Side-chain substitutions in a minibinder against a tetratricopeptide repeat protein

The target is a tetratricopeptide repeat protein from Actinomycetes, possibly one domain of a longer chain. Its binding site spans several helices and a few loop residues, mixing small and hydrophobic side chains with polar ones.

Target sequence: MGRFDDAITALQDASHIYQETGDQHSEGTALTNLGSALQQIERFDDAITAHYNAARIFQETGDQHGEAMTLTNLGGALQQIERFDDAITALQDATRIFQEAGDQHGEGTALTNLGSALQQIERFDDAITALQDATRIFQETGDQHSKAIAMGRLKAAQDVQRSTVQP

Starting sequence of the 70-residue minibinder: RERERDEKKKKKKKKAREYLKAMLEALLEIRRLRNSNADDDDDDFDDVNDAFIERSLRELAEQIEKSSQQ

In silico complex, binder last:
Amino acid sequence: MGRFDDAITALQDASHIYQETGDQHSEGTALTNLGSALQQIERFDDAITAHYNAARIFQETGDQHGEAMTLTNLGGALQQIERFDDAITALQDATRIFQEAGDQHGEGTALTNLGSALQQIERFDDAITALQDATRIFQETGDQHSKAIAMGRLKAAQDVQRSTVQP
Amino acid sequence: RERERDEKKKKKKKKAREYLKAMLEALLEIRRLRNSNADDDDDDFDDVNDAFIERSLRELAEQIEKSSQQ
């Protein structure tokens, strides 16, 4: 526990120094890792703030890979505090950016998490579509582990839809 | 005046080195703690987060190497 606090302090100090020196790439990197460390100790609101700031910086500097990865982490943090509509927005943006960059693993991962968020707000058809797309991507890449996760969540979404919408 | 400028440059270099070292130690600790907790059910979010940590470590190592060649 004390080691996480030390890491958070170092990342906060780093982000301030990079902001002062105008090193935007390093600032975004420090903020994304800060957000992830804050999530580990369940400081989700602080994590979300760090991730939003990092994503904005990566967008401004044109770092598509950093932006998409940060938005995926942001989606995770938003889901933890049940801000599902905001999580969906972040994950849709991450999916689009990963697709534009040709990063199939990132795209499939963002789609898998998007499907979970859509299921939470009972958008079952949209969730099933996202999870089917993730499954297809992981089949194409040969990633059997991620495919199994996507397929399991697909089945769960289908089962919940049946039990929720049927009288 | 010349002395003041030299001391300001020295102080900035020392602060930059301390910062890079602190960042490296922080990222290595986060990676170590995540590896010891590898049986979480949120693997997909963790995969992207793990990838970002590795990218960050790679970029930091490059910064350290370049600064040592000056």

The binder's first helix lies along the target's N-terminal region, from Arg3 to Ile17. Its second helix crosses the following repeats, with hydrogen bonds from binder Asn49, Ser56 and Glu59 to target Ser36, Asn33 and His25, respectively. Each variant is built on and compared with the reference, the best design so far. All structures and binding effects here are computed estimates that await experimental confirmation.

The first variant, L33F+R55K, underperforms the starting design in silico. In the reference, Leu33 on the first helix rests against target Phe4, and Arg55 on the second forms a salt bridge with target Asp63. A bulkier ring or the loss of the guanidinium group could each be responsible, but the variant cannot be placed reliably and the effects cannot be separated.

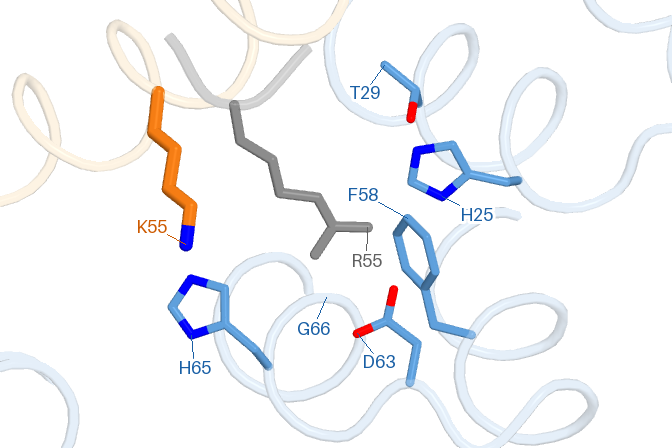
R55K is shown with the old side chain in gray, the new one in orange, and target residues including His25, Asp63 and His65 in blue. Throughout, dashed lines are the polar contacts of just the one model drawn; the text goes by what most predictions agree on, which may be fewer bonds.

For I53V, the predicted effect is negative. Ile53, on the second helix, only grazes target Asn33, and the valine variant has no dependable pose. So marginal a contact does not explain the cost of removing one carbon.

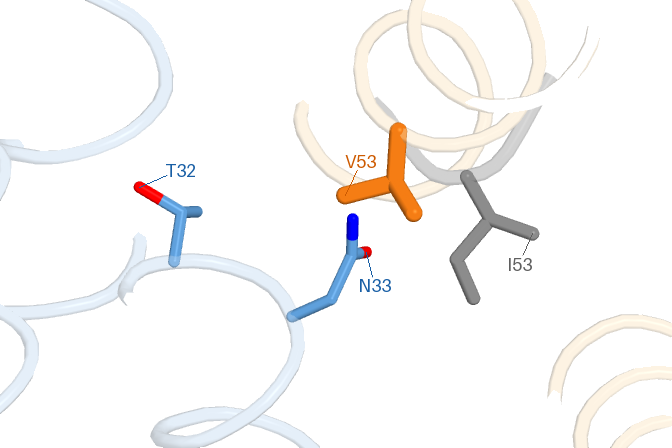
I53V is laid onto the reference pose beside target Thr32 and Asn33.

F45N underperforms in silico. Phe45 spreads its ring from the second helix over target Thr72, Gly75, Gly76, Gln79, Leu91 and Asn113. The glycines leave a flat surface that a small, polar asparagine would cover poorly, which may be why, in this background, the binder's placement becomes uncertain.

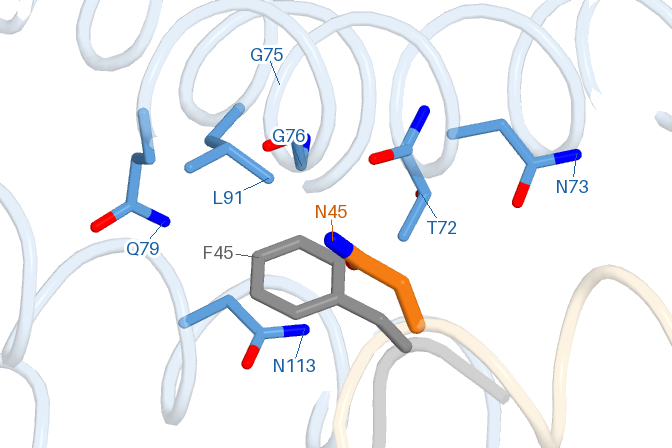
F45N is overlaid on the reference pose near target Thr72, Gly75, Gly76 and Asn113.

The predicted effect of A22F is neutral, and alanine stays. Both side chains merely brush target Ala10 from the first helix, so the added ring appears to find nothing more to cover.

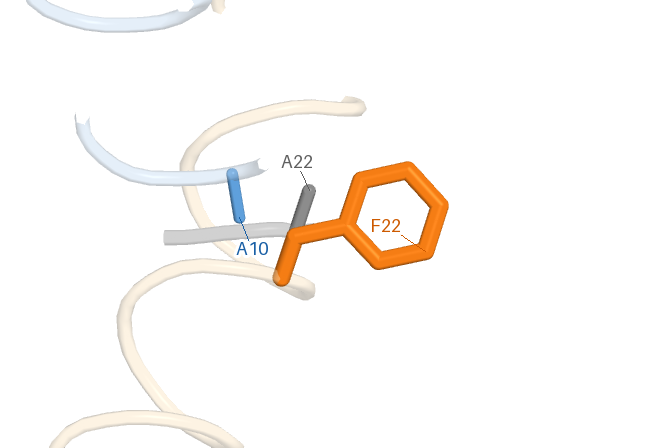
A22F is shown beside target Ala10.

E18V outperforms the starting design in silico and becomes the reference. Neither glutamate nor valine keeps a steady hold on the target from this first-helix position, so the contacts leave the gain unexplained.

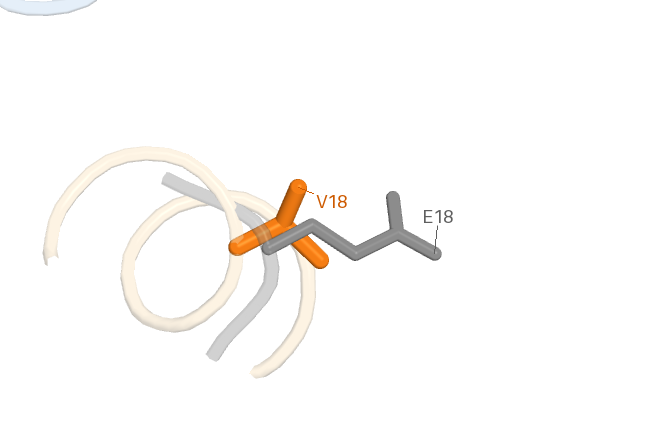
E18V is shown with no target residue close enough to be drawn.

D47S performs about as well as the reference in silico and is not kept. Asp47, on the second helix, sits near the like-charged target Asp143, whereas serine lightly touches target His105 and Thr109. Elsewhere, binder Asp41 gains a backbone hydrogen bond with target Arg153, and binder Tyr19 loses its packing against target Ala14. These gains and losses may cancel.

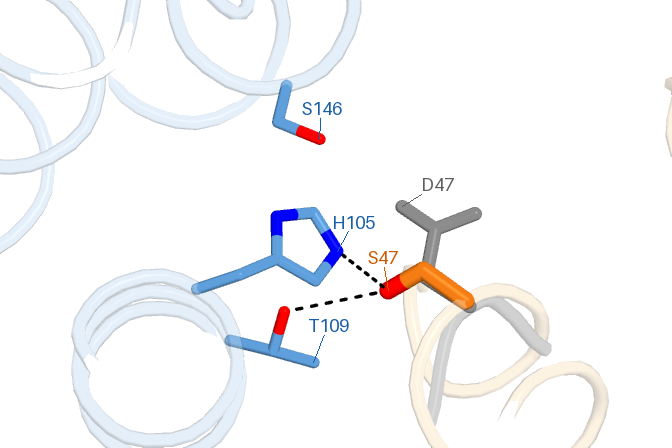
D47S is shown with target His105, Thr109 and Ser146.

With A26G, the predicted effect is strongly negative. Ala26 on the first helix fits against target Ala7, and no reliable complex emerges with glycine. Glycine both removes the methyl group and favors helices less, and either could matter.

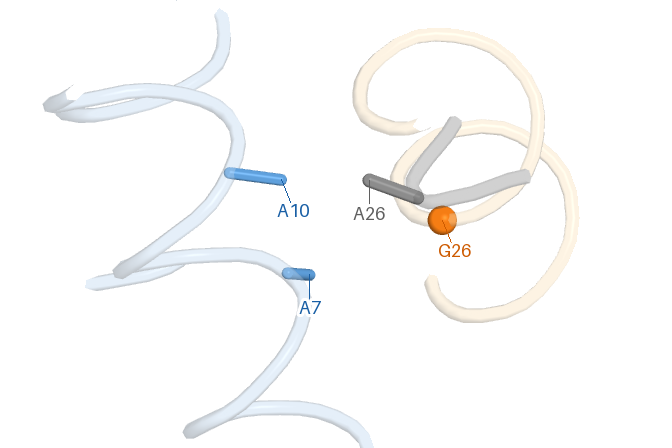
A26G is laid onto the reference pose next to target Ala7 and Ala10.

F45Y has a neutral predicted effect, so phenylalanine remains. Tyrosine preserves the ring's packing against target Thr72, Gly75, Gly76 and Asn113 and adds a hydrogen bond to target Gln79. That bond may only repay the cost of taking the hydroxyl out of water.

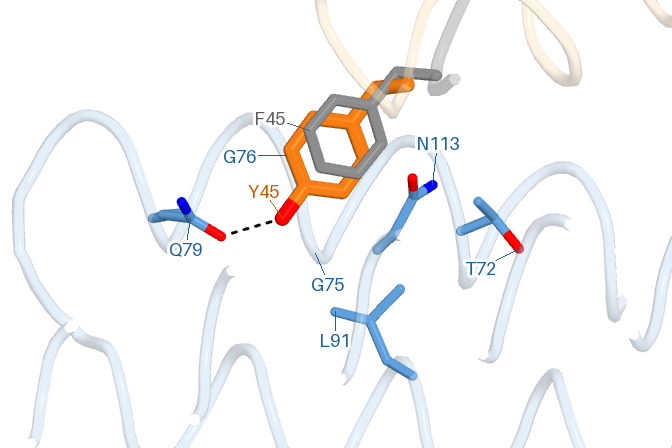
F45Y is shown among target Thr72, Gly75, Gly76, Gln79 and Asn113.

E59V underperforms by a wide margin in silico. Glu59, on the second helix, both lies against target His25 and hydrogen-bonds to it. Valine is shorter and cannot form that bond, a plausible reason why the variant has no well-defined pose.

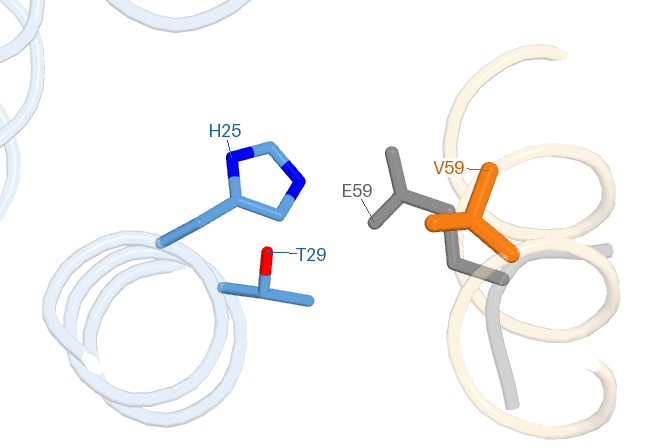
E59V is overlaid on the reference pose near target His25 and Thr29.

The predicted effect of L27V is strongly negative. Leu27 reaches from the first helix to target Asn33, while the variant's position is unresolved. Valine is also hydrophobic, so its shorter reach or its β-branching, which suits helices less, is the likelier problem.

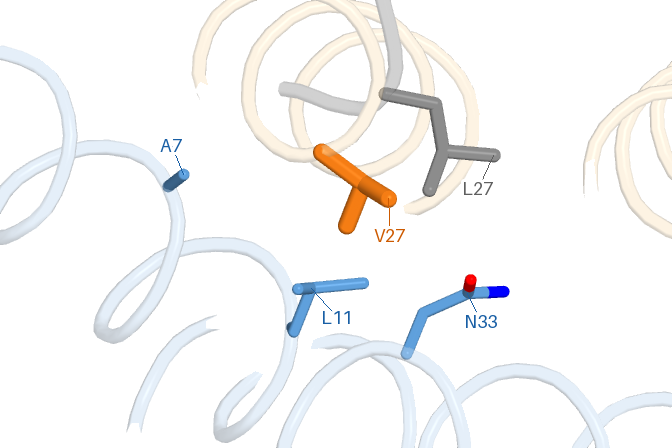
L27V is laid onto the reference pose with target Ala7, Leu11 and Asn33.

E59Y underperforms in silico, though less severely than E59V. Glutamate's pairing with target His25 again gives way to an uncertain pose. Tyrosine has length and a polar tip, but apparently cannot stand in for a flexible carboxylate side chain.

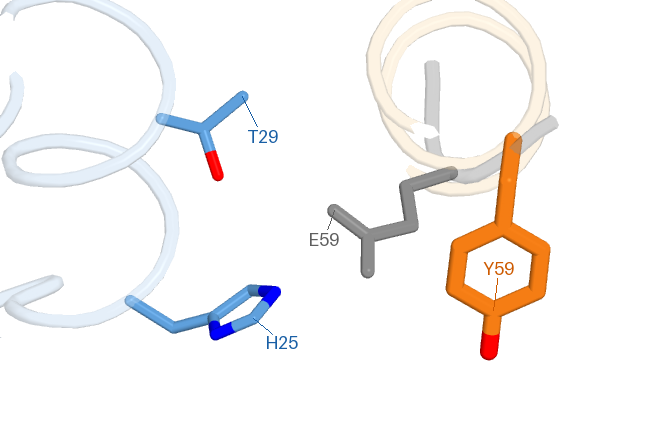
E59Y is overlaid on the reference pose beside target His25 and Thr29.

I53S has a strongly negative predicted effect. Losing isoleucine's faint contact with target Asn33 hardly accounts for a complex that can no longer be modelled reliably. Together with I53V, the result suggests that hydrophobic bulk here supports the binder's own fold.

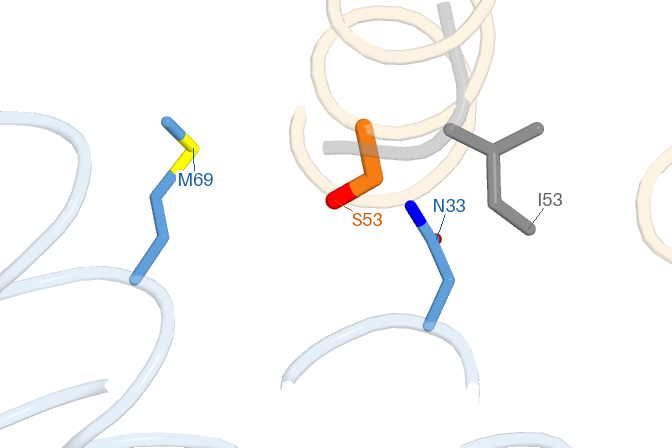
I53S is laid onto the reference pose near target Asn33 and Met69.

K15V+A26G underperforms heavily in silico. In the reference, first-helix residues Lys15 and Ala26 meet target Ile17 and Ala7, respectively, but the variant gives no trustworthy arrangement. A26G alone already causes a large predicted loss, so little can be said of K15V except that it does not rescue it.

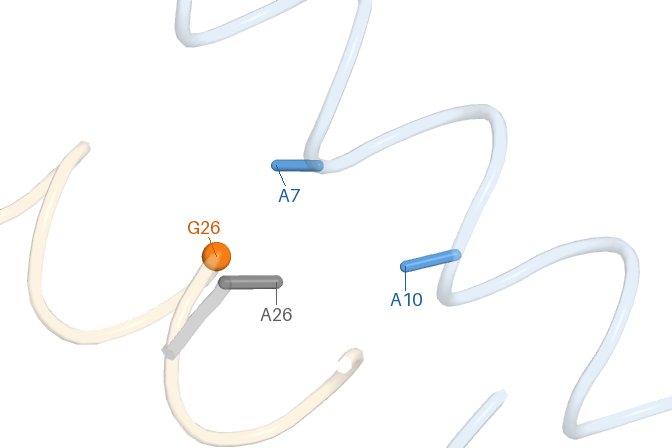
A26G from the double variant is overlaid on the reference pose with target Ala7 and Ala10.

Y19A+F45N outperforms by a wide margin in silico, and both substitutions join E18V in the reference. On the first helix, Tyr19 lies against target Asp13, Ala14 and Ile17, whereas Ala19 nestles among target Ala14, Ile17 and Tyr18. Asn45 trades the ring's packing for a hydrogen bond to target Asn113. Binder Lys12 and Val18 now touch target Thr21 and Ile17, respectively, and binder Lys15 forms a salt bridge with target Glu20, although binder Met23 leaves target Leu11.

A smaller residue at position 19 may let the first helix settle closer. F45N alone is unfavorable in the starting design, which fits this reading, but the background differs and Y19A is not tested alone, so the gain belongs to the pair.

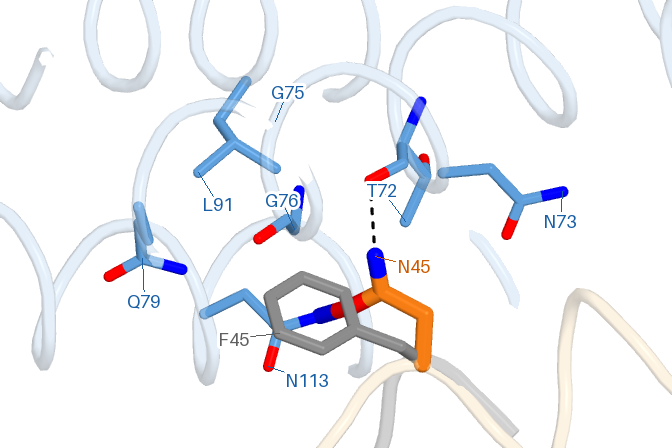
F45N from the double variant is shown with target Thr72, Gly75, Gly76 and Asn113.

For E29I the predicted effect is positive, and the variant becomes the reference. Glu29 on the first helix packs only against target Arg3, while isoleucine also reaches target Gly2 and Ala7. Broader nonpolar coverage seems to serve better here than a negative charge, even beside an arginine.

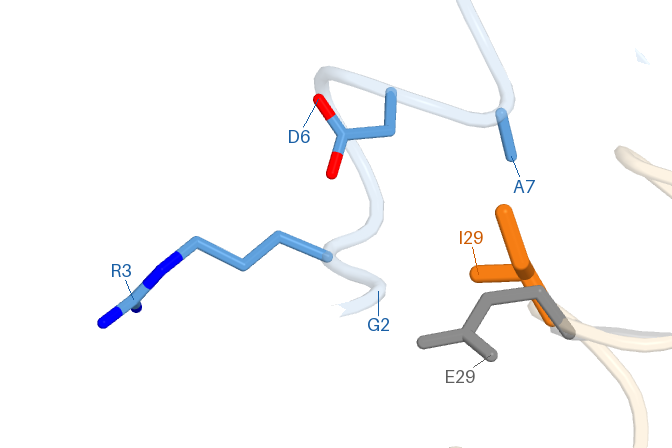
E29I is shown with target Gly2, Arg3, Asp6 and Ala7.

F52Y markedly underperforms in silico. Phe52, on the second helix, sits among target Thr29, Thr32, Asn33, Phe58 and Met69. Tyrosine loses the contacts with Thr29 and Phe58, and a new one between binder Ile30 and target Ala37 does not compensate. The hydroxyl tolerated at position 45 probably lacks room or a partner in this pocket.

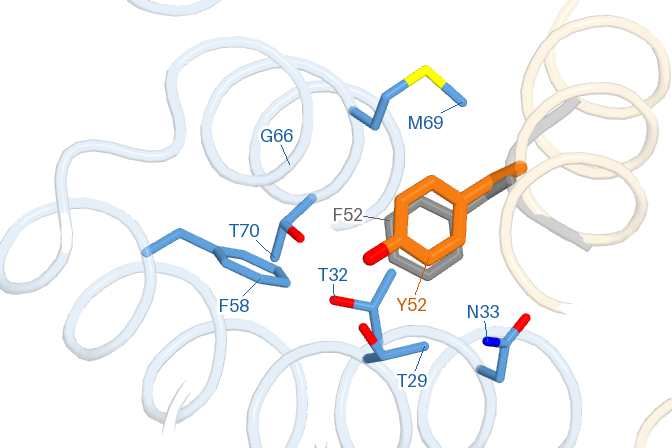
F52Y is shown among target Thr29, Thr32, Asn33, Phe58 and Met69.

The best design overall carries E18V+Y19A+E29I+F45N. It far outperforms the starting design in silico, and its interface is predicted with confidence.

Final sequence: RERERDEKKKKKKKKARVALKAMLEALLIIRRLRNSNADDDDDDNDDVNDAFIERSLRELAEQIEKSSQQ

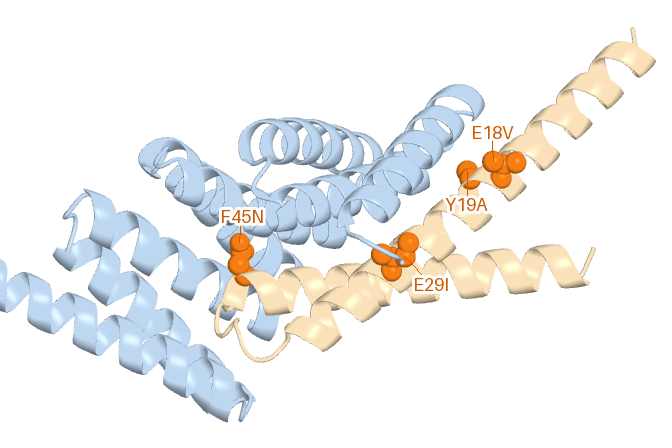
The final complex is shown with the target in pale blue, the binder in pale orange, and side chains that differ from the start as orange spheres.

On the binder's first helix, the predictions favor a close nonpolar fit: alanine at position 19 against target Ala14, Ile17 and Tyr18, alanine at 26 against target Ala7, leucine at 27 and isoleucine at 29. Binder Val18, Met23, Ile30 and Leu33 extend this surface, and Lys15 pairs with target Glu20 at its edge.

On the second helix, they favor phenylalanine at 52, isoleucine at 53 and glutamate at 59 facing target His25. Binder Val48 adds packing, and Asn49, Arg55 and Ser56 supply polar contacts, though none is tested alone. Position 45 accepts either phenylalanine or tyrosine, with asparagine favored only alongside Val18 and Ala19. The predictions argue against glycine at 26, shorter side chains at 27 or 53, a hydroxyl on the ring at 52, valine or tyrosine at 59, and the L33F+R55K combination.